# Reading a nanobody interface, mutation by mutation

The target is a PEGA domain-containing protein from Sorangium cellulosum.

Target sequence: MLPEDLPLATGHKVPEGHGMLEVIAGSGDTLFVDGRKVGTGSVKLPLAPKDGAYEIRAKLRDEERVRFALVKAGRLTRLRIAPPWRR

Starting nanobody, numbered sequentially along the chain: DVQLVESGGGSVQAGGSLRLSCAASGKTDDILIMGWFRQAPGKEREGVAAGFIGLPSTYYADSVKGRFTVSLDNAENTVYLQMNSLKPEDTALYYCAAKRFTPVVDVFGGDYNYWGQGTQVTVSS

Modelled complex:
């Protein structure tokens, strides 16, 4: 699925100049952002915008799914990553 | 079973500088964020600065922006706080803290898993 560009929900704190990246994957997926492990299943992270997109990787056993998402200040970028058996 | 060891605190006159260090040891491979908190007498503990391990994003309290710089050394699992243009209001016990992976990341939330013993910073006018 393509990333969604959404307004920030009420109650979410984002430092000035940062946006929020939300990655929603399967509960068994290990999640990586720009090669750095950030959690499992789903995660919501405040990140600074950068030149170009963040690389998001969801890994389950030997299966990996790679997506790219732009982070924009004051915005929520939501990315849903389907399980490998549904692609 | 992560240990955090702080150093670099001390006394300095207003306008001066100090550099705090915090080394993490133990099972550190699921640490997501390292950062600094401080508590002055009679006040609640507050977040000062923090950063992601392995990502370039860094975060600051408004009261320290432009004066303090947090940096991380991924190879040594060490976080630093460079404190410039110090003011008497910066006087506090400074704590290093580390947060493991969590589904919703609040950078200065109170849910940090590991805490150092604290190092005193005293700024005299």
């Amino acid at each position: 699925m393509l990333p969604e560009d959404l307004p920030l929900a009420t109650g979410h704190k984002v430092p000035e100049g940062h946006g929020m990246l939300e990655v929603i994957a399967g509960s068994g997926d290990t999640l990586f952002v720009d090669g750095r492990k950030v959690g499992t299943g789903s995660v919501k992270l405040p990140l600074a915008p950068k030149d170009g997109a963040y690389e998001i990787r969801a890994k389950l056993r030997d299966e990996e799914r790679v997506r790219f998402a732009l982070v924009k200040a004051g915005r929520l970028t939501r990315l849903r990553i389907a399980p490998p058996w549904r692609r | 079973d992560v240990q955090l060891v702080e150093s670099g605190g001390g006394s300095v006159q207003a306008g001066g500088s100090l550099r705090l260090s915090c080394a993490a040891s133990g099972k550190t491979d699921d640490i997501l964020i390292m950062g600094w908190f401080r508590q002055a007498p009679g006040k609640e503990r507050e977040g000062v600065a923090a950063g992601f391990i392995g990502l370039p994003s860094t975060y600051y309290a408004d009261s320290v922006k432009g004066r303090f710089t947090v940096s991380l050394d991924n190879a040594e699992n060490t976080v630093y706080l460079q404190m410039n243009s110090l003011k008497p209001e910066d006087t506090a016990l400074y704590y290093c803290a580390a947060k493991r992976f969590t589904p919703v990341v609040d950078v200065f939330g109170g849910d940090y898993n590991y805490w150092g013993q604290g190092t005193q910073v005293t700024v005299s006018s």

Every structure and every change in binding described here is predicted by computation; none is measured.

## CDR2 and CDR3 along the target's strands

Could mutating the nanobody's serine 57 to threonine and phenylalanine 101 to methionine weaken the interaction? Unlikely; it is predicted to strengthen. In CDR2, position 57 trades a hydrogen bond to the backbone of target Ala48 for packing against target Leu47, plausibly helped by threonine's extra methyl group. In CDR3, flexible Met101 covers target Lys37, Val38 and Gly39, as the ring did, while binder Phe52 gains contact with target Val38. Either mutation could be responsible, and both enter the template, the design on which we build.

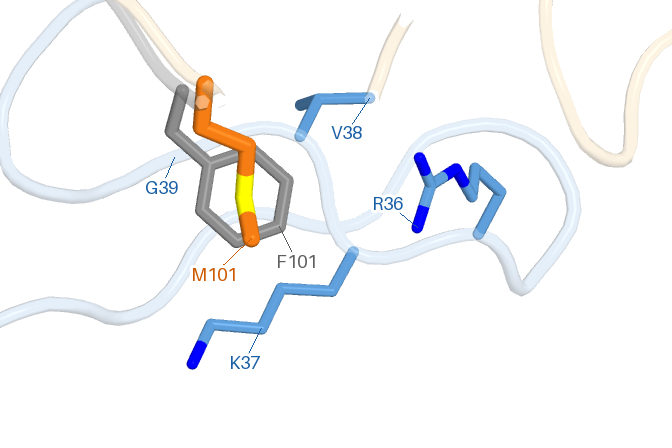
Phenylalanine 101 to methionine beside target Lys37, Val38 and Gly39, with the old side chain gray, the new one orange and target residues blue. The close-ups each come from a single predicted structure, whose polar contacts are dashed; the text counts only contacts that most of the models share.

Does binding survive isoleucine 53 to leucine, leucine 55 to tyrosine and tyrosine 59 to asparagine intact? No, it is predicted to weaken greatly, and no reliable complex emerges. In the template, binder Ile53 and Leu55 meet target Arg36, while binder Tyr59 lies against target Pro15, His18 and Pro46. Crowding at 55 or lost ring packing at 59 might be to blame.

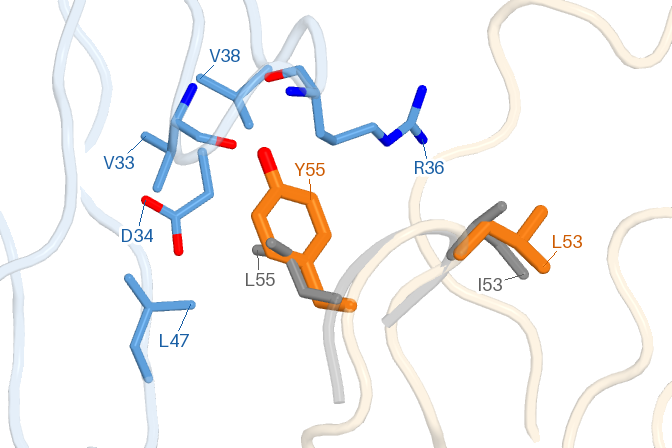
Leucine 55 to tyrosine and isoleucine 53 to leucine, overlaid on the template's pose near target Val33 and Arg36.

Are phenylalanine 52 to isoleucine and leucine 55 to phenylalanine together enhancing, neutral or detrimental? Strongly detrimental to predicted affinity. The template's Phe52 rests on a hydrophobic patch formed by target Val38, Leu45 and Leu47. Shifting aromatic bulk to position 55 may spoil the fit, though the mutant cannot be placed well enough to tell.

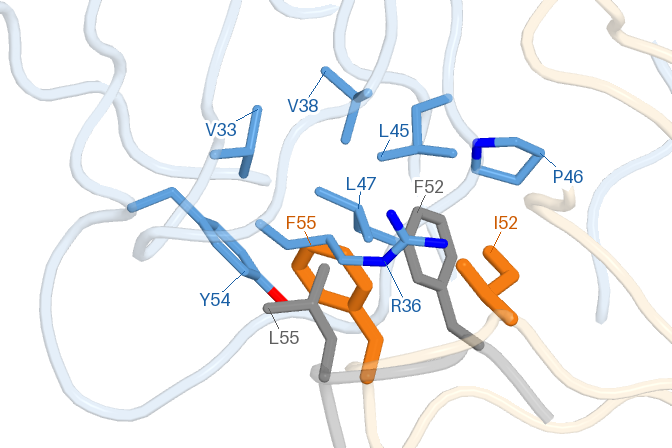
Leucine 55 to phenylalanine and phenylalanine 52 to isoleucine near target Arg36, Val38, Leu45 and Leu47.

Should we expect proline 103 to leucine with valine 104 to threonine to raise affinity or reduce it? The expectation is a large reduction, with no dependable pose. Binder Pro103 forms a backbone-to-backbone hydrogen bond with target Lys44, which binder Val104 also touches. Two side-chain changes here might disturb that pairing.

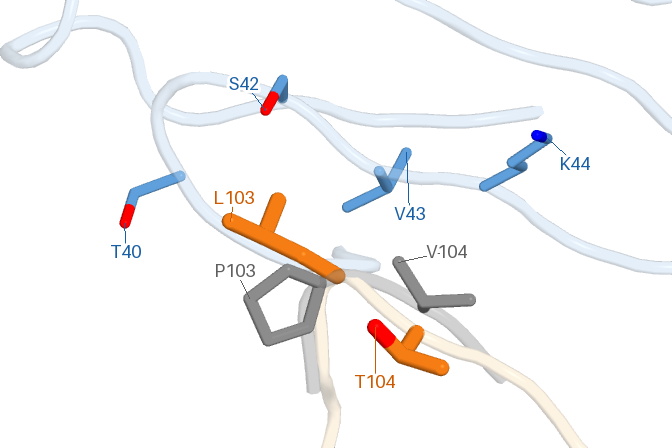
Proline 103 to leucine and valine 104 to threonine, overlaid on the template's pose near target Val43 and Lys44.

If we built threonine 57 to serine, tyrosine 59 to lysine and valine 105 to threonine, would the mutant beat the template? Probably not; its predicted binding falls far short, and its placement is uncertain. Binder Val105 sits against target Leu45 and Pro46, a nonpolar surface that may suit a hydroxyl poorly. The mutant also gives up the methyl of Thr57 and the ring of Tyr59.

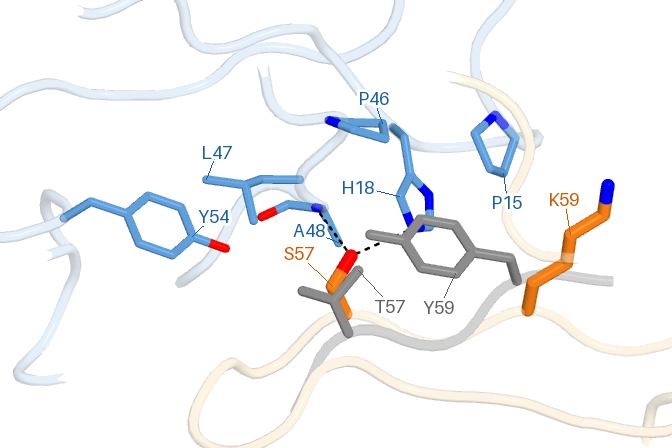
Threonine 57 to serine and tyrosine 59 to lysine near target Pro15, His18, Pro46 and Leu47.

Could threonine 57 to serine with methionine 101 to serine weaken the interaction? Yes, the prediction is much weaker binding, without a settled pose. The starting nanobody docks with Ser57, so suspicion leans toward position 101, where serine may be too short to cover target Lys37 through Gly39.

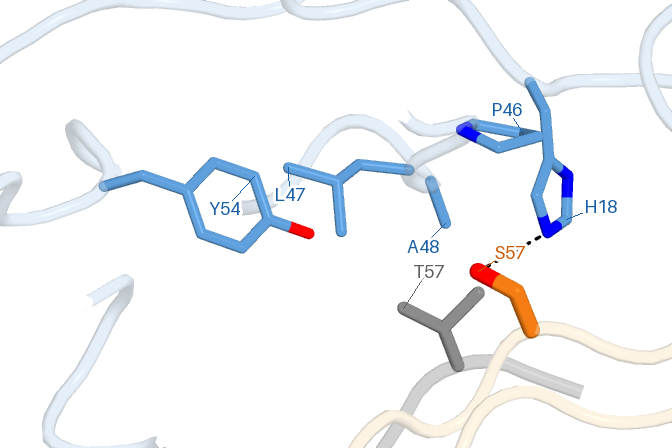
Threonine 57 to serine beside target Pro46, Leu47 and Ala48.

Does binding come through leucine 55 to alanine and threonine 102 to serine unharmed? No, modelled binding drops sharply, and no convincing complex forms. Binder Thr102 only grazes target Val43, whereas binder Leu55 leans on target Arg36. Removing most of the leucine side chain seems the likelier cost.

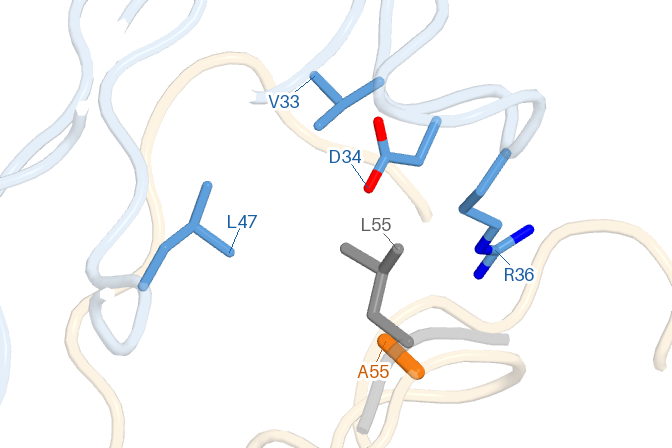
Leucine 55 to alanine, overlaid on the template's pose near target Val33, Arg36 and Leu47.

How should we classify leucine 55 to phenylalanine with proline 103 to tyrosine? As highly detrimental to computed affinity, with the docking unresolved. Large rings replace the binder residues that meet target Arg36 and Lys44, and either might be hard to accommodate. Both mutants carrying Phe55 fare badly, although neither tests it alone.

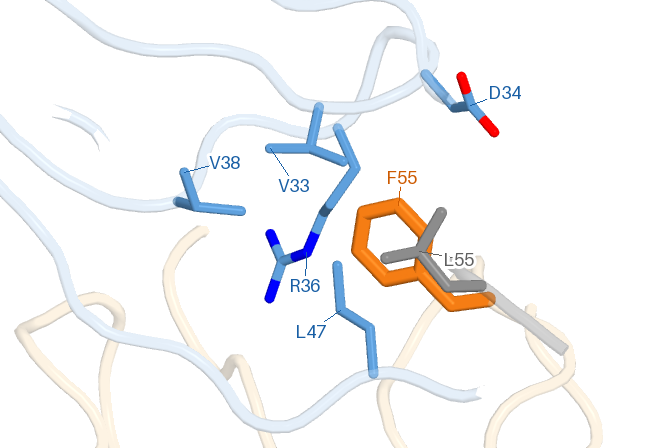
Leucine 55 to phenylalanine, overlaid on the template's pose near target Val33, Arg36 and Leu47.

## Around target Pro15 and the Lys44 strand

Is tyrosine 59 to histidine with valine 104 to aspartate expected to enhance affinity or reduce it? It is expected to enhance it, and this mutant becomes the template. The smaller His59 keeps target Pro15 but lets go of target His18 and Pro46, including a hydrogen bond to the latter's backbone. Binder Asp104 only brushes target Lys44, where valine packed; their opposite charges may help, but no salt bridge appears.

Elsewhere, binder Leu55 gains target Val33 and Leu47, binder Phe52 exchanges target Val38 for Pro46, and binder Leu32 leaves target Val38. Binder Asp62 also no longer sits close to target Glu16, so relief of charge repulsion may contribute.

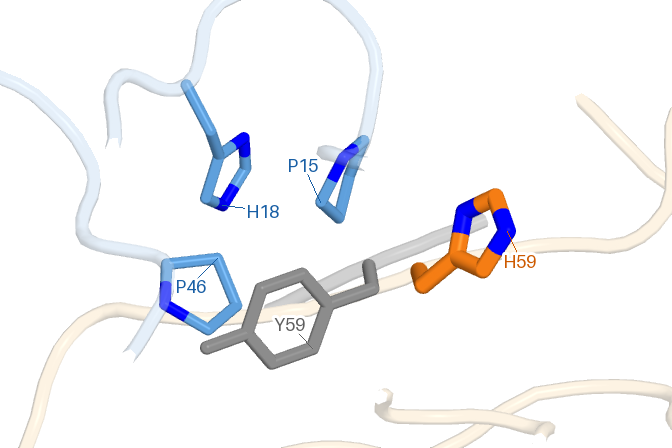
Tyrosine 59 to histidine beside target Pro15, His18 and Pro46.

Would a mutant with histidine 59 to isoleucine, proline 103 to arginine and valine 105 to methionine outdo this template? Probably not; it is predicted to bind less well. Its Ile59 still meets target Pro15, its Arg103 adds packing and a hydrogen bond with target Ser42, and the backbone bonds to target Lys44 persist. Binder Met105 keeps target Leu45 but loses Pro46, one possible cost. An added hydrogen bond does not guarantee a gain.

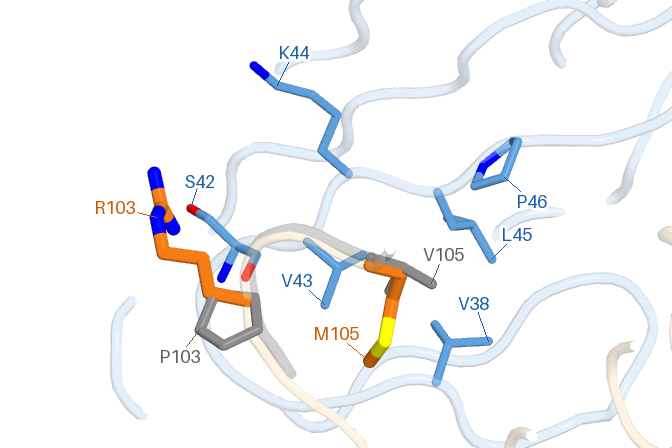
Valine 105 to methionine and proline 103 to arginine along target Ser42, Lys44, Leu45 and Pro46.

Could phenylalanine 52 to isoleucine, isoleucine 53 to leucine and proline 103 to lysine weaken the interaction? Unlikely; it is predicted to become much stronger, and all three pass into the template. Binder Ile52 only skims target Leu45 and Pro46, where the ring packed. Binder Leu53 loses the backbone hydrogen bond to target Arg36 and most of the packing there, while binder Lys103 preserves the pairing with target Lys44.

These local contacts do not explain the gain. A resettling of the interface might, since binder Leu32 regains target Val38 and the nanobody's framework Asn74 now hydrogen-bonds to target Arg36. Notice that Ile52 and Leu53 each appeared in a poor mutant earlier: a mutation's company matters.

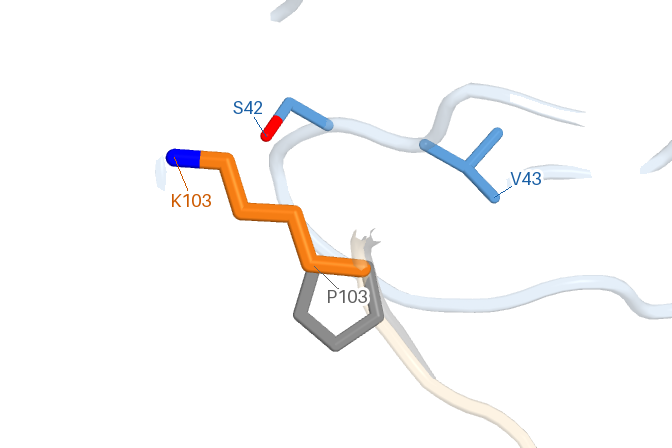
Proline 103 to lysine beside target Ser42 and Val43.

## Around target Arg36, Val38, His18 and Tyr54

Does binding withstand leucine 53 to phenylalanine and methionine 101 to leucine? No, it is predicted to weaken severely, leaving no trustworthy pose. Binder Leu53 hardly reaches target Arg36, and binder Met101 lies across target Lys37 and Val38. Both replacements remain hydrophobic, so the trouble may be shape.

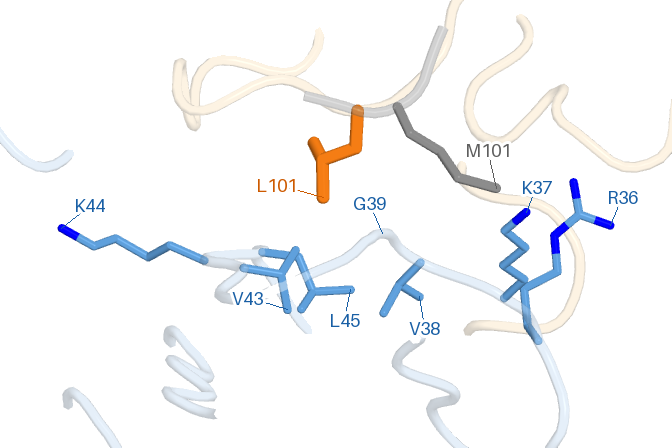
Methionine 101 to leucine beside target Lys37, Val38 and Gly39.

Where do leucine 32 to glutamate, leucine 55 to lysine and threonine 58 to leucine fall: enhancing, neutral or detrimental? The combination is very detrimental to predicted binding, and its pose is unclear. In the template, Leu32 of CDR1 covers target Val38, and Leu55 nestles among target Val33, Arg36 and Leu47. Charges probably suit these largely greasy sites poorly, especially a lysine beside an arginine.

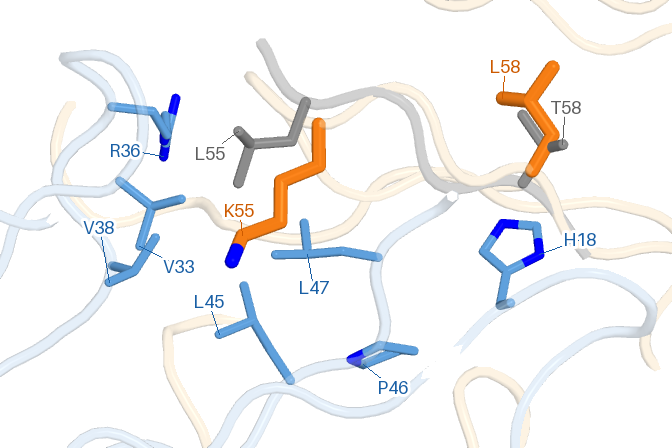
Leucine 55 to lysine and threonine 58 to leucine, overlaid on the template's pose near target His18, Val33, Arg36 and Leu47.

Should leucine 53 to proline, glycine 54 to lysine and threonine 58 to isoleucine raise affinity or lower it? They are expected to lower it steeply, with no credible docking. Proline may distort CDR2, and lysine may repel target Arg36, which the glycine just touches. Binder Thr58 bonds to target His18 through its backbone, so that side chain's role is harder to judge.

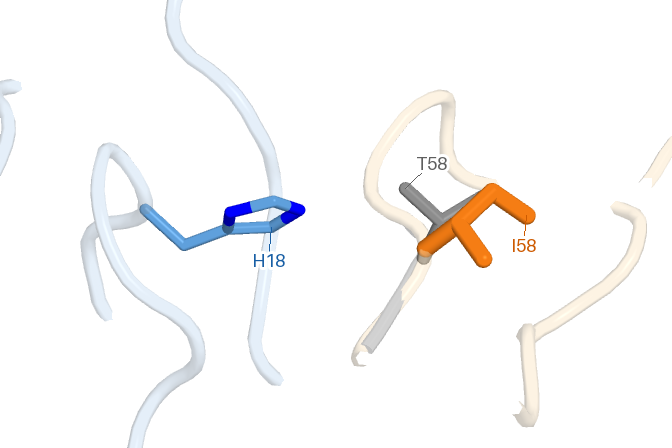
Threonine 58 to isoleucine, overlaid on the template's pose beside target His18.

Suppose we built leucine 32 to isoleucine with proline 56 to alanine: would it beat the template? Probably not; computed binding is far poorer, and the complex is ill defined. Binder Pro56 rests against target Tyr54 and shares a backbone hydrogen bond with target Ala48. Alanine may loosen that arrangement, or isoleucine's different branching may fit target Val38 badly.

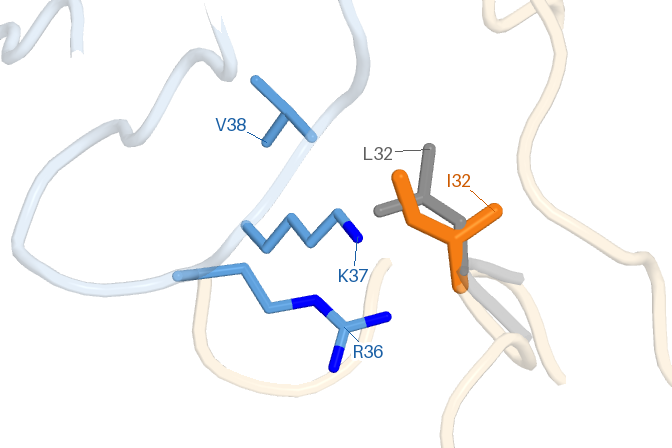
Leucine 32 to isoleucine beside target Arg36, Lys37 and Val38.

Could proline 56 to serine with methionine 101 to glutamine weaken the interaction? Yes, it is predicted to weaken greatly. Binder Ser56 hydrogen-bonds to target Tyr54 but loses the packing there and the backbone bond to target Ala48. Binder Gln101 keeps target Val38 but replaces packing against target Lys37 with a hydrogen bond to its backbone. The new polar bonds apparently do not repay what is lost.

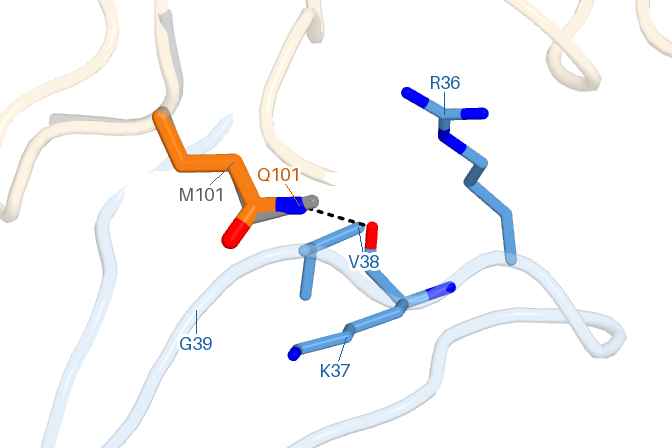
Methionine 101 to glutamine beside target Lys37 and Val38.

Does binding stay intact after leucine 53 to arginine and aspartate 104 to threonine? No, predicted binding falls heavily, and the nanobody finds no clear placement. The original residues only lightly touch target Arg36 and Lys44, respectively. Adding a positive charge and removing a negative one near these basic residues could still be costly.

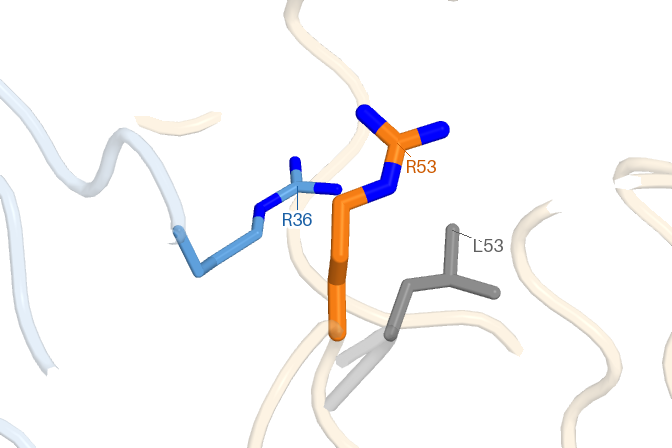
Leucine 53 to arginine, overlaid on the template's pose beside target Arg36.

Is aspartate 29 to glutamate with glycine 54 to aspartate enhancing, neutral or detrimental? About neutral for predicted affinity, so the template stands. Binder position 29 has no lasting target contact with either side chain. Binder Asp54 packs against target Arg36 and forms a salt bridge with it, and binder Leu53 now packs there too. The cost of pulling charges out of water may cancel the benefit.

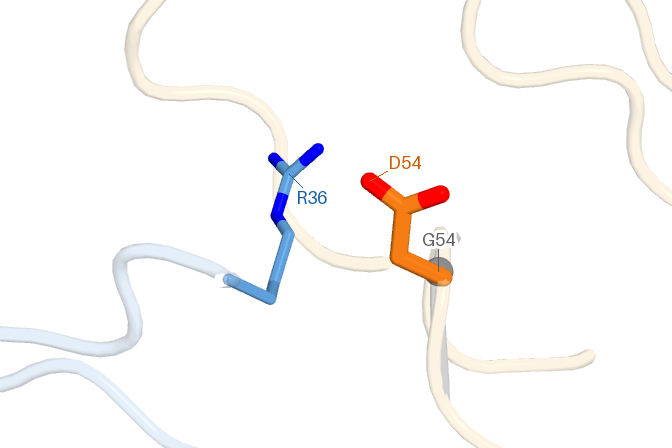
Glycine 54 to aspartate beside target Arg36.

## The interface as a whole

The best design is the template carrying Ile52, Leu53, Thr57, His59, Met101, Lys103 and Asp104. It is predicted to bind far better than the starting nanobody, with a confidently modelled interface.

Final sequence: DVQLVESGGGSVQAGGSLRLSCAASGKTDDILIMGWFRQAPGKEREGVAAGILGLPTTHYADSVKGRFTVSLDNAENTVYLQMNSLKPEDTALYYCAAKRMTKDVDVFGGDYNYWGQGTQVTVSS

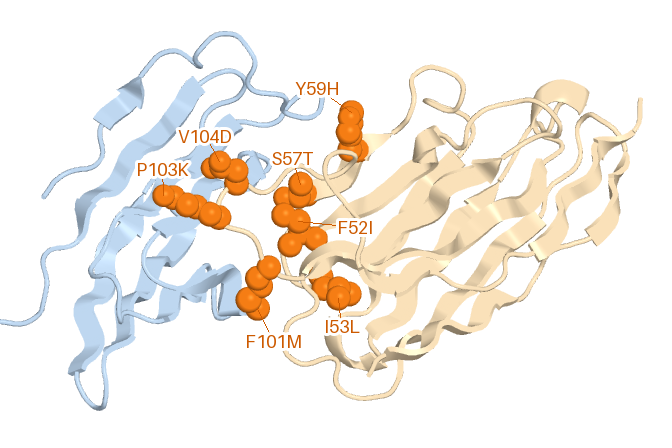
The whole final complex, with the target pale blue, the nanobody pale orange and side chains that differ from the start as orange spheres.

What, then, does this target want? The predictions favor backbone hydrogen bonds flanked by well-fitted nonpolar side chains. In CDR3, Lys103 and Val105 pair with the backbone of target Lys44, and the compact valine also covers target Leu45 and Pro46. Binder Leu32 and Met101 cover target Val38, binder Leu55 fits among target Val33, Arg36 and Leu47, and binder Pro56 meets target Tyr54 and Ala48.

Around that core, the predictions favor polar partners. Binder Thr57 and Thr58 engage target Pro46 and His18, with binder His59 on target Pro15. Binder Asn74 and the backbone of binder Ile31 hold target Arg36, and binder Lys65 forms a salt bridge with target Glu16.

The predictions disfavor mutants with aromatic, tiny or charged residues at binder position 55, a replacement for Pro56, polar residues at 101, or added positive charge near target Arg36. Because the mutations always come in groups, these preferences are inferences about combinations, and none is established for a single residue.